Q: The target is an N-acyl amino acid synthase FeeM domain-containing protein from Chromatiaceae.

Target sequence: MVKIKIACCKEDMDHILWLRHKVYVEEEGRYGGSLSSHECIMDRYDHIPKVAHILIQDDNEPVGCIRVNAETGFGLPINDHFDYRPYLDGMISQQFQRPGRSTLMASVSMLAVRQQWRRKRQVSRELYRATAMVLQSWQVSHVIALVSLQTVSLYGRMGFLPIAGRIWLPDVQDHVIPIMAEAQVCYDWAFSKQANLIATPVQRMRSFIPARLEPRLESHSQQEVRARFG

Starting minibinder: MDKYFEAQEKFNDVLLKFQTKKQKEKSDLHYKVMKAVYKYSDNSDKLEDEVDKIFSKSSFKDKELIESQKKVLKELGLIK

In silico complex, binder last:
Amino acid sequence: MVKIKIACCKEDMDHILWLRHKVYVEEEGRYGGSLSSHECIMDRYDHIPKVAHILIQDDNEPVGCIRVNAETGFGLPINDHFDYRPYLDGMISQQFQRPGRSTLMASVSMLAVRQQWRRKRQVSRELYRATAMVLQSWQVSHVIALVSLQTVSLYGRMGFLPIAGRIWLPDVQDHVIPIMAEAQVCYDWAFSKQANLIATPVQRMRSFIPARLEPRLESHSQQEVRARFG
Amino acid sequence: MDKYFEAQEKFNDVLLKFQTKKQKEKSDLHYKVMKAVYKYSDNSDKLEDEVDKIFSKSSFKDKELIESQKKVLKELGLIK
Repeated sequence: MVKIKIACCKEDMDHILWLRHKVYVEEEGRYGGSLSSHECIMDRYDHIPKVAHILIQDDNEPVGCIRVNAETGFGLPINDHFDYRPYLDGMISQQFQRPGRSTLMASVSMLAVRQQWRRKRQVSRELYRATAMVLQSWQVSHVIALVSLQTVSLYGRMGFLPIAGRIWLPDVQDHVIPIMAEAQVCYDWAFSKQANLIATPVQRMRSFIPARLEPRLESHSQQEVRARFG
Repeated sequence: MDKYFEAQEKFNDVLLKFQTKKQKEKSDLHYKVMKAVYKYSDNSDKLEDEVDKIFSKSSFKDKELIESQKKVLKELGLIK
């Protein structure tokens, strides 16, 4: 049974890091296929304020994940590779002259869905719906990302538009495209076809983060995760 | 109580509390410590050794910040 949650324990992060390696290195051949199985795809944005790691599982097997960050003074993942500010200033200055409204930027990154699940609309829909709920709970105004060529059309269905041409990222040995959306467009896509779900899924995800109801595995390591899921 | 996420939350409180002109160096230190916690959260002797190396090699010299991070690790029982 497919379940979605916001990571709340080390085991959840173990599953997310396993997913990143499985998908990016093993299934998609990124990093030239050169990361060893003990090397994790992790960066400084995984732990800073206003981060959410969304995890979807099928019978406890990790299926997919995505990361959401909001700008809290420590940058967004895209800042290392692309200056989005000229494109944002043109869009914001006319729309946000309202009193009391502020701009809050968020970035989505680290989308990884197992190969056998990539065609399952349920998985991608749930990941982006949960993303929209996180963005809404933080009152995000705009969302920006660097995405692979293979996933551009997926983000396009969610209301994202390319804002520049492709960029080569040496660290992942792949091309990416910078994309951006007003957060309201993301909310409209995520919630309009499921009118009664706008707040409920965030609450349901939060109900999977109780202090004592989730199974607590005593040891979480990449070796143990690989023994379970390959 | 998950010590990894608890450490992340408390380190973020520390990160937000200390104003500094060296945000990049502070962020680097924050990241190195969180990686060590992820890797060694179940081995306090190894975690303490690794954190001591991280702090001694850091170009970031804010002793109050470093002491706050050590305090969090001790409160959570991750180091002695």

A: All structures and binding effects here are predicted from modelled interfaces, not measured.

Q: The first round is Y31R+M34Q, in binder helix 2. Y31 lies against target M42, D43, R44 and H47 and hydrogen-bonds to M42's backbone; binder M34 also touches H47. Which way does affinity shift?

A: Sharply downward, by prediction, so the starting design remains the baseline. No reliable pose emerges. Losing the broadly packed ring may be responsible, but the two replacements cannot be separated.

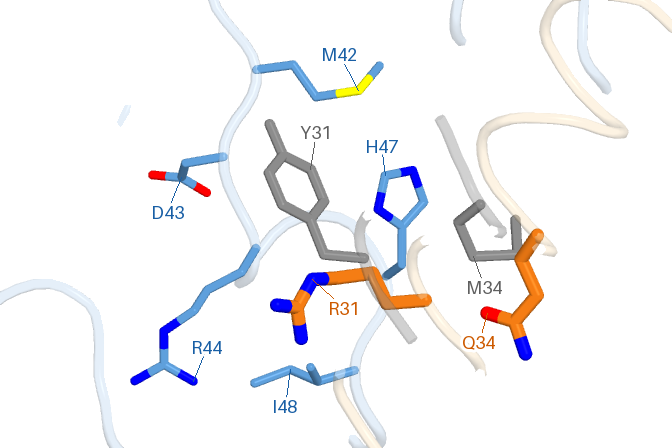
Y31R+M34Q near target M42, D43, R44 and H47, with old side chains gray, new ones orange and target residues blue. In every panel, a dashed line is a polar contact in that particular model; the discussion ignores those that don't recur across predictions.

Q: In helix 2, Y38 contacts target K10 and L17 and hydrogen-bonds to D14 and Q222. Binder loop residue S41 grazes K10. Is Y38H+S41N bad news for binding?

A: Yes, predicted binding weakens, and the binder's placement becomes uncertain. Histidine may cover tyrosine's patch poorly, though S41N could contribute.

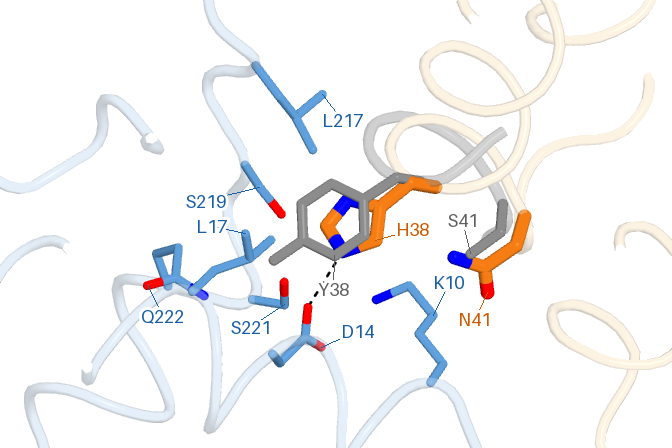
Y38H+S41N with target K10, D14, L17 and Q222.

Q: N12, in helix 1, touches target I48 and P49 and hydrogen-bonds to H47's backbone. Does N12L+Y31D, which also removes the ring beside target M42, undermine the baseline?

A: Yes, severely in the prediction, leaving no trustworthy pose. Leucine's side chain cannot hydrogen-bond, and aspartate may repel target D43; either could matter.

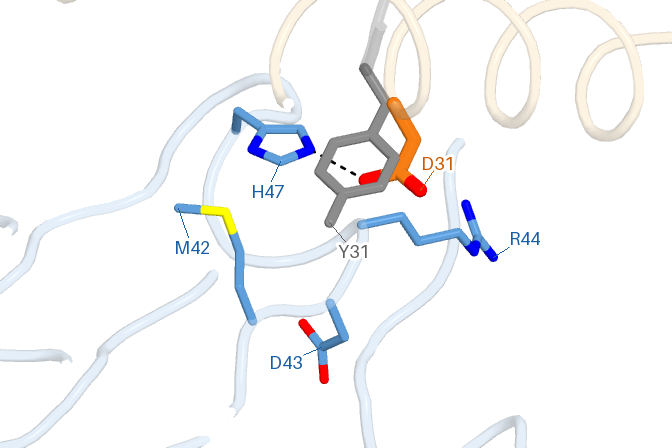
Y31D with target M42, D43, R44 and H47.

Q: Does the binder do better with Y31K alone, replacing that same ring?

A: No, computed binding is far worse, with no dependable placement. A flexible, charged chain apparently cannot substitute for the ring beside target R44.

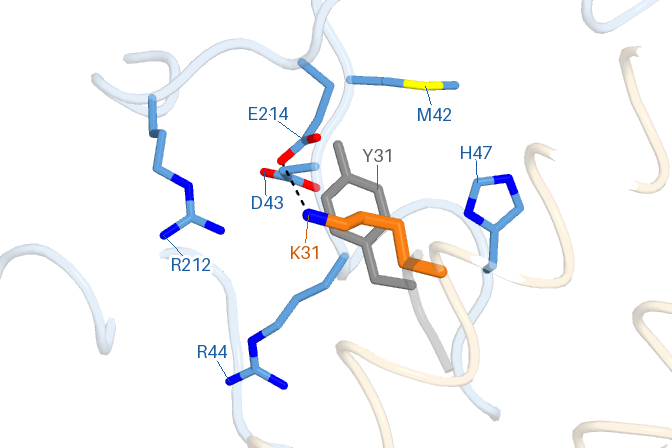
Y31K with target M42, D43, R44 and H47.

Q: Assume Q23P is introduced in helix 2, where glutamine rests on target F74. Is binding predicted to drop?

A: No, it is predicted to rise greatly, and this becomes the baseline. P23 still meets target F74, now joined by binder Q19, while binder Y4 adds packing against target H47. Binder Y38 loses target M42 and Q222. Proline restricts the backbone and may steady the beginning of the helix.

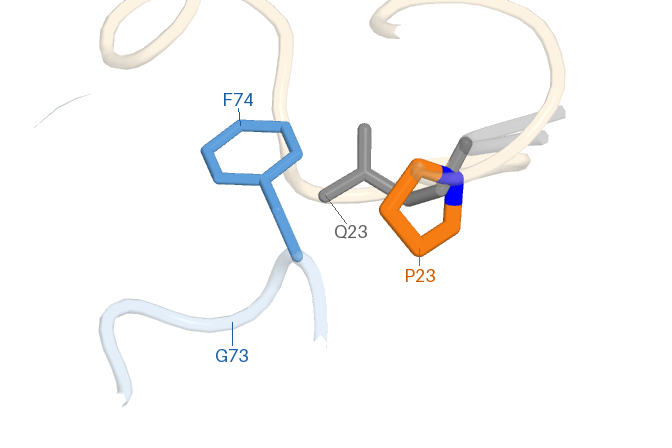
Q23P with target G73 and F74.

Q: Y31F+S41A removes the hydroxyl bonded to target M42 and the serine grazing target K10. Which way does affinity move?

A: Neither way; predicted affinity is about unchanged, and the baseline stays. F31 keeps the packing without the hydrogen bond, and A41 makes no lasting contact. The ring seems to be what counts at 31.

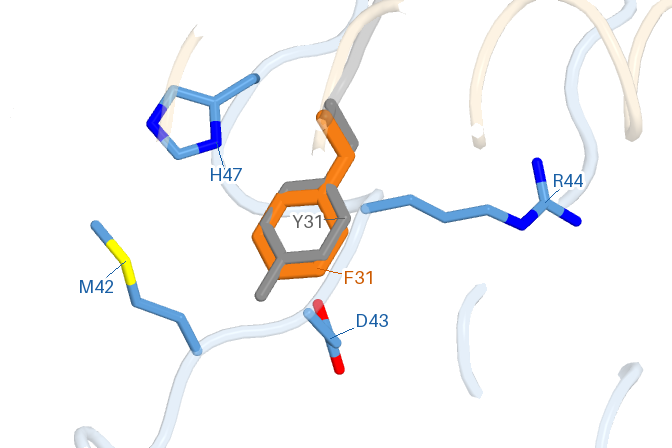
Y31F with target M42, D43, R44 and H47.

Q: L15, in helix 1, touches target P49 and F74, and binder P23 also meets F74. Is L15V+P23S bad news?

A: Yes, very bad for predicted binding. V15 keeps F74 but loses P49, S23 only brushes target G73, and binder Q19 leaves F74. Shorter reach, a looser backbone or both may explain it.

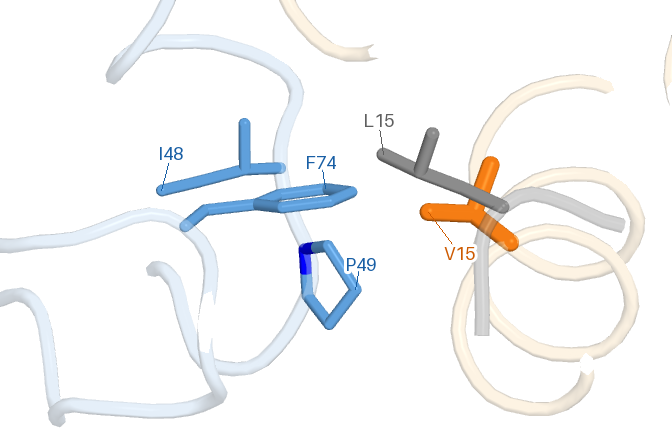
L15V with target I48, P49 and F74.

Q: Y4, in helix 1, nestles against target K10, M13 and H47, hydrogen-bonding to the last. Does Y4N undermine the baseline?

A: Yes, modelled binding falls steeply. N4 retains only K10, and a new hydrogen bond from binder Q8 to H47 does not compensate. Asparagine is probably too small to span this patch.

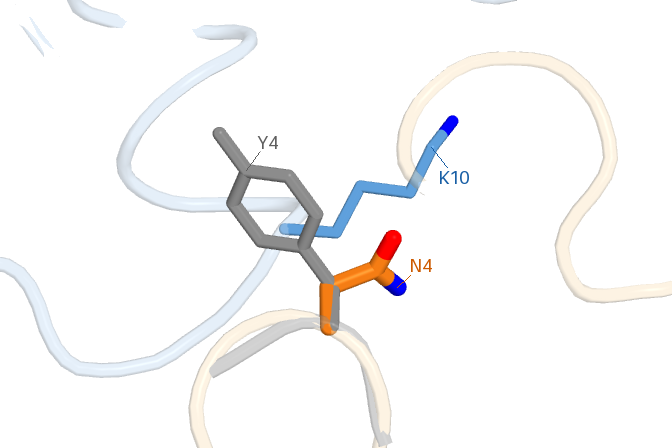
Y4N with target K10.

Q: Is binding better with Y4E+D28N, replacing that tyrosine and a helix 2 aspartate salt-bridged to target R44?

A: No, it is predicted to be far worse. E4 reaches only target K10, N28 hardly meets R44, and binder Y38 loses target D14 and L17. Given Y4N, the missing ring may suffice to explain this.

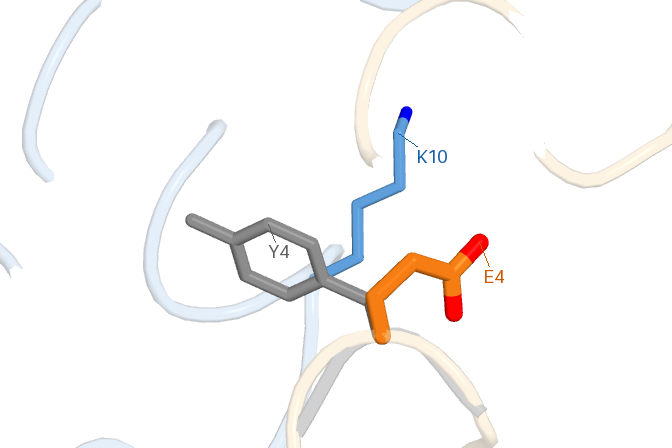
Y4E with target K10.

Q: Assume S41I replaces the loop serine that skims target K10. Is binding predicted to drop?

A: No, it is predicted to stay level, and the replacement is not kept. I41 packs against K10 while binder Y4 loses its packing with target H47, so the changes may offset each other.

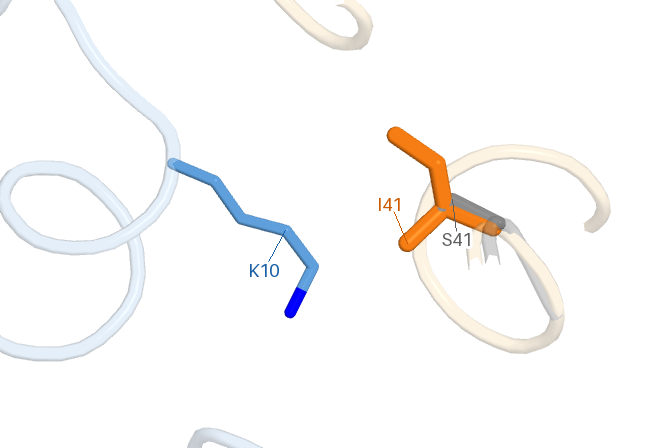
S41I with target K10.

Q: In helix 2, K24 sits near the like-charged target R44, while binder Y38 contacts target K10 and L17 and hydrogen-bonds to D14. Where does K24R+Y38F send affinity?

A: Neither up nor down appreciably, by prediction, so the baseline holds. R24 touches R44 despite their shared charge and forms a salt bridge with target D80. F38 keeps K10 and L17, suggesting the hydroxyl is dispensable, unless R24 masks its loss.

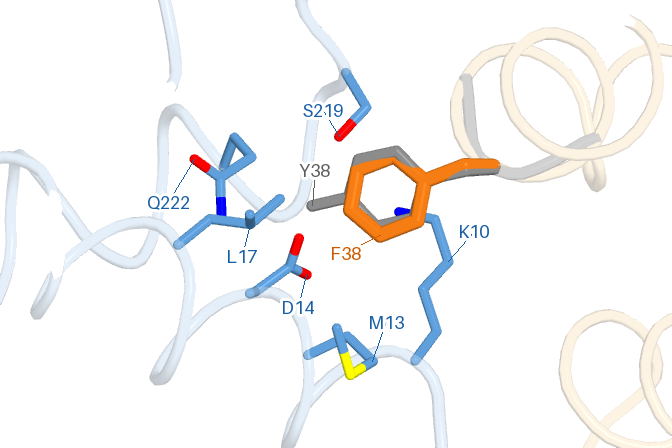
Y38F with target K10, M13, D14 and L17.

Q: Is Y38K, which takes that ring away from target K10 and L17, bad news?

A: Yes, expected binding is weaker. K38 touches K10 and forms a salt bridge with target D14 but loses L17, and binder H30 loses its hydrogen bond to target H47. Charge pairing seemingly cannot replace a large hydrophobic ring.

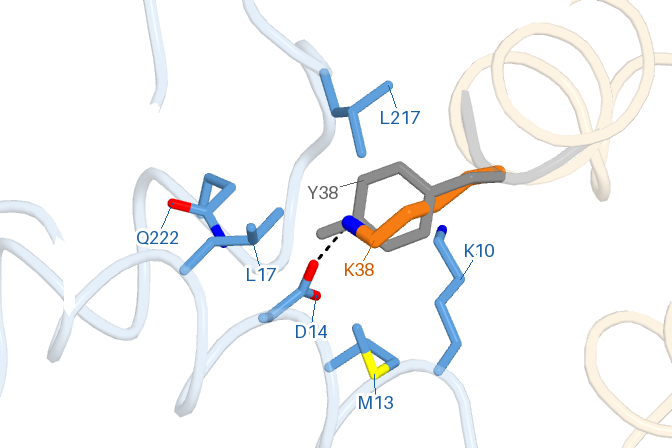
Y38K with target K10, D14 and L17.

Q: L16, in helix 1, rests on target P49, and binder P23 on target F74. Does L16F+P23A undermine the baseline?

A: Yes, the predicted loss is large, and no credible pose remains to explain it. Phenylalanine might crowd P49, or alanine might give up proline's rigidity.

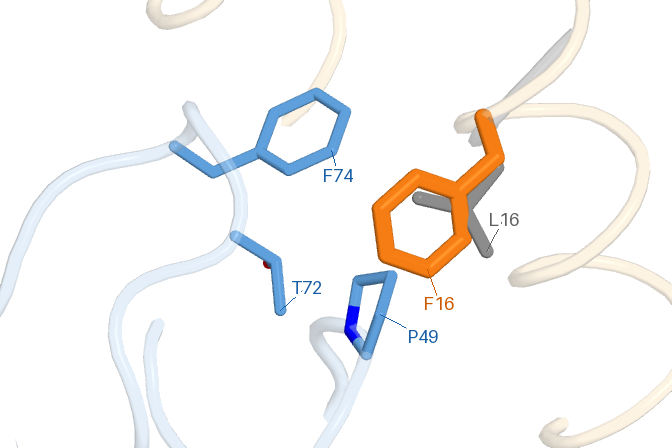
L16F with target P49, T72 and F74.

Q: In helix 1, Q8 touches target H47, and binder N12 touches target I48 and P49. Does the binder bind better with Q8M+N12Q?

A: Yes, predicted binding improves, making this the baseline. M8 stays against H47. Q12 keeps the packing and adds hydrogen bonds to target R212 and the backbone of H47 and I48. Glutamine's extra length plausibly helps, as may methionine's nonpolar surface, but neither is tested alone.

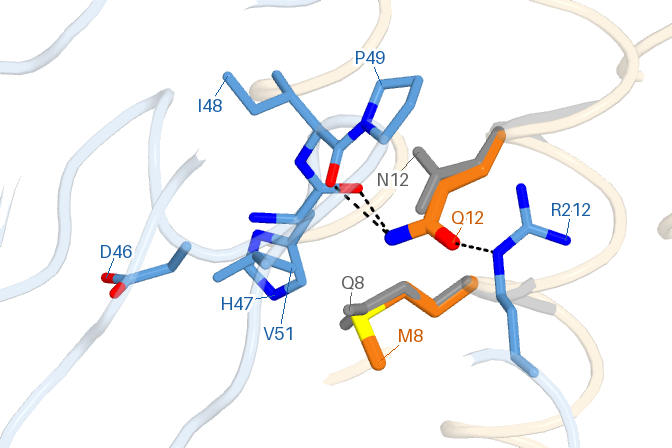
Q8M+N12Q with target H47, I48, P49 and R212.

Q: Assume D13Y+L15N is introduced in helix 1, where D13 forms a salt bridge with target R212 and L15 touches target F74. Is binding predicted to drop?

A: Yes, it is predicted to drop greatly. Y13 finds no stable contact, while N15 stays beside F74. The binder shifts: its Y4 loses target K10 and M13, and its Q12 loses the bond to target H47. Polar asparagine may suit F74 poorly, though D13Y could share the blame.

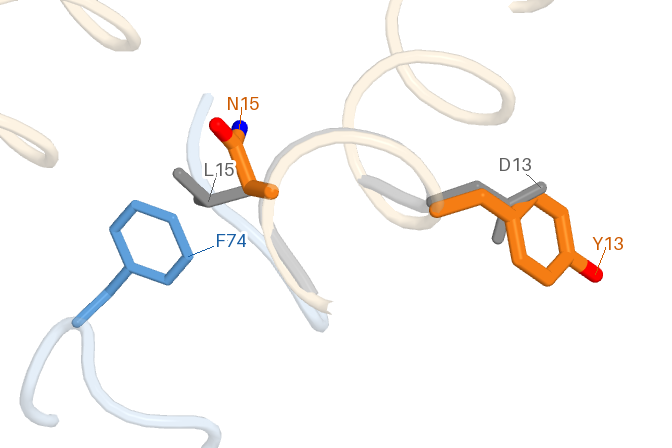
D13Y+L15N with target F74.

Q: Which way does affinity go with D13E, lengthening the acid paired with target R212?

A: Neither way; computed affinity is about the same, and D13 stays. E13 has no persistent target contact, so the salt bridge appears expendable. Its loss alone probably does not explain the previous round.

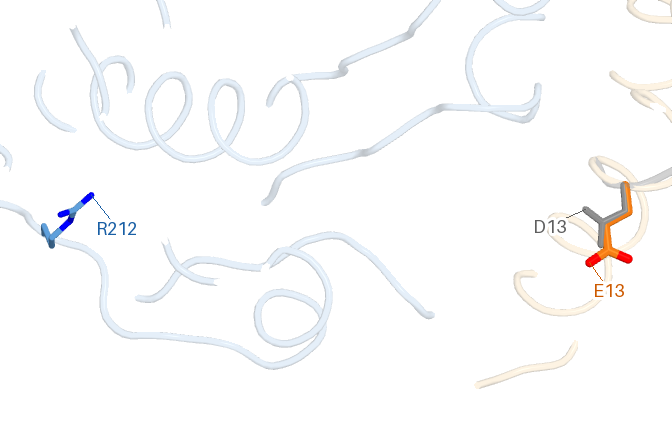
D13E with target R212.

Q: Which design is best overall?

A: The one carrying Q8M+N12Q+Q23P, which has a confidently modelled interface and is predicted to bind far better than the start.

Final sequence: MDKYFEAMEKFQDVLLKFQTKKPKEKSDLHYKVMKAVYKYSDNSDKLEDEVDKIFSKSSFKDKELIESQKKVLKELGLIK

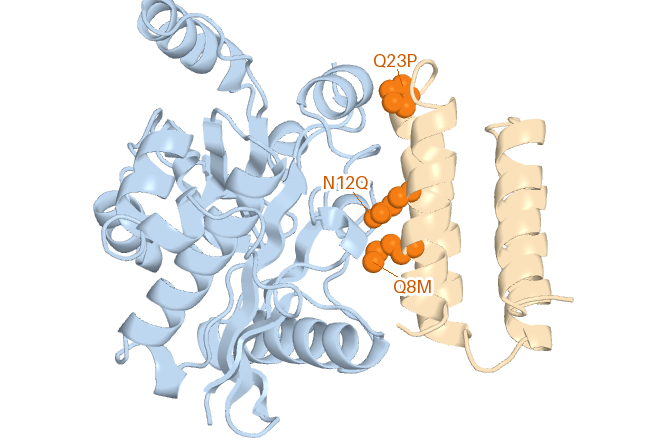
The final complex, with the target pale blue, the binder pale orange and the Q8M+N12Q+Q23P side chains as orange spheres.

Q: What does this target want from a binder?

A: The predictions favor aromatic anchors: binder Y4 against target K10, M13 and H47, binder Y31 along target M42 to R44, and binder Y38 against target K10 and L17. Phenylalanine appears acceptable at 31 and 38.

They also favor proline at binder position 23, beside target F74, and the pairing of methionine at 8 with glutamine at 12, around target H47 and I48. The leucines at 15 and 16 seem worth keeping near target F74 and P49, though neither is changed alone.

They disfavor small polar or charged replacements for the anchors, even one that gains a salt bridge. Extra packing at binder position 41 and the charge pair at 13 appear to matter little.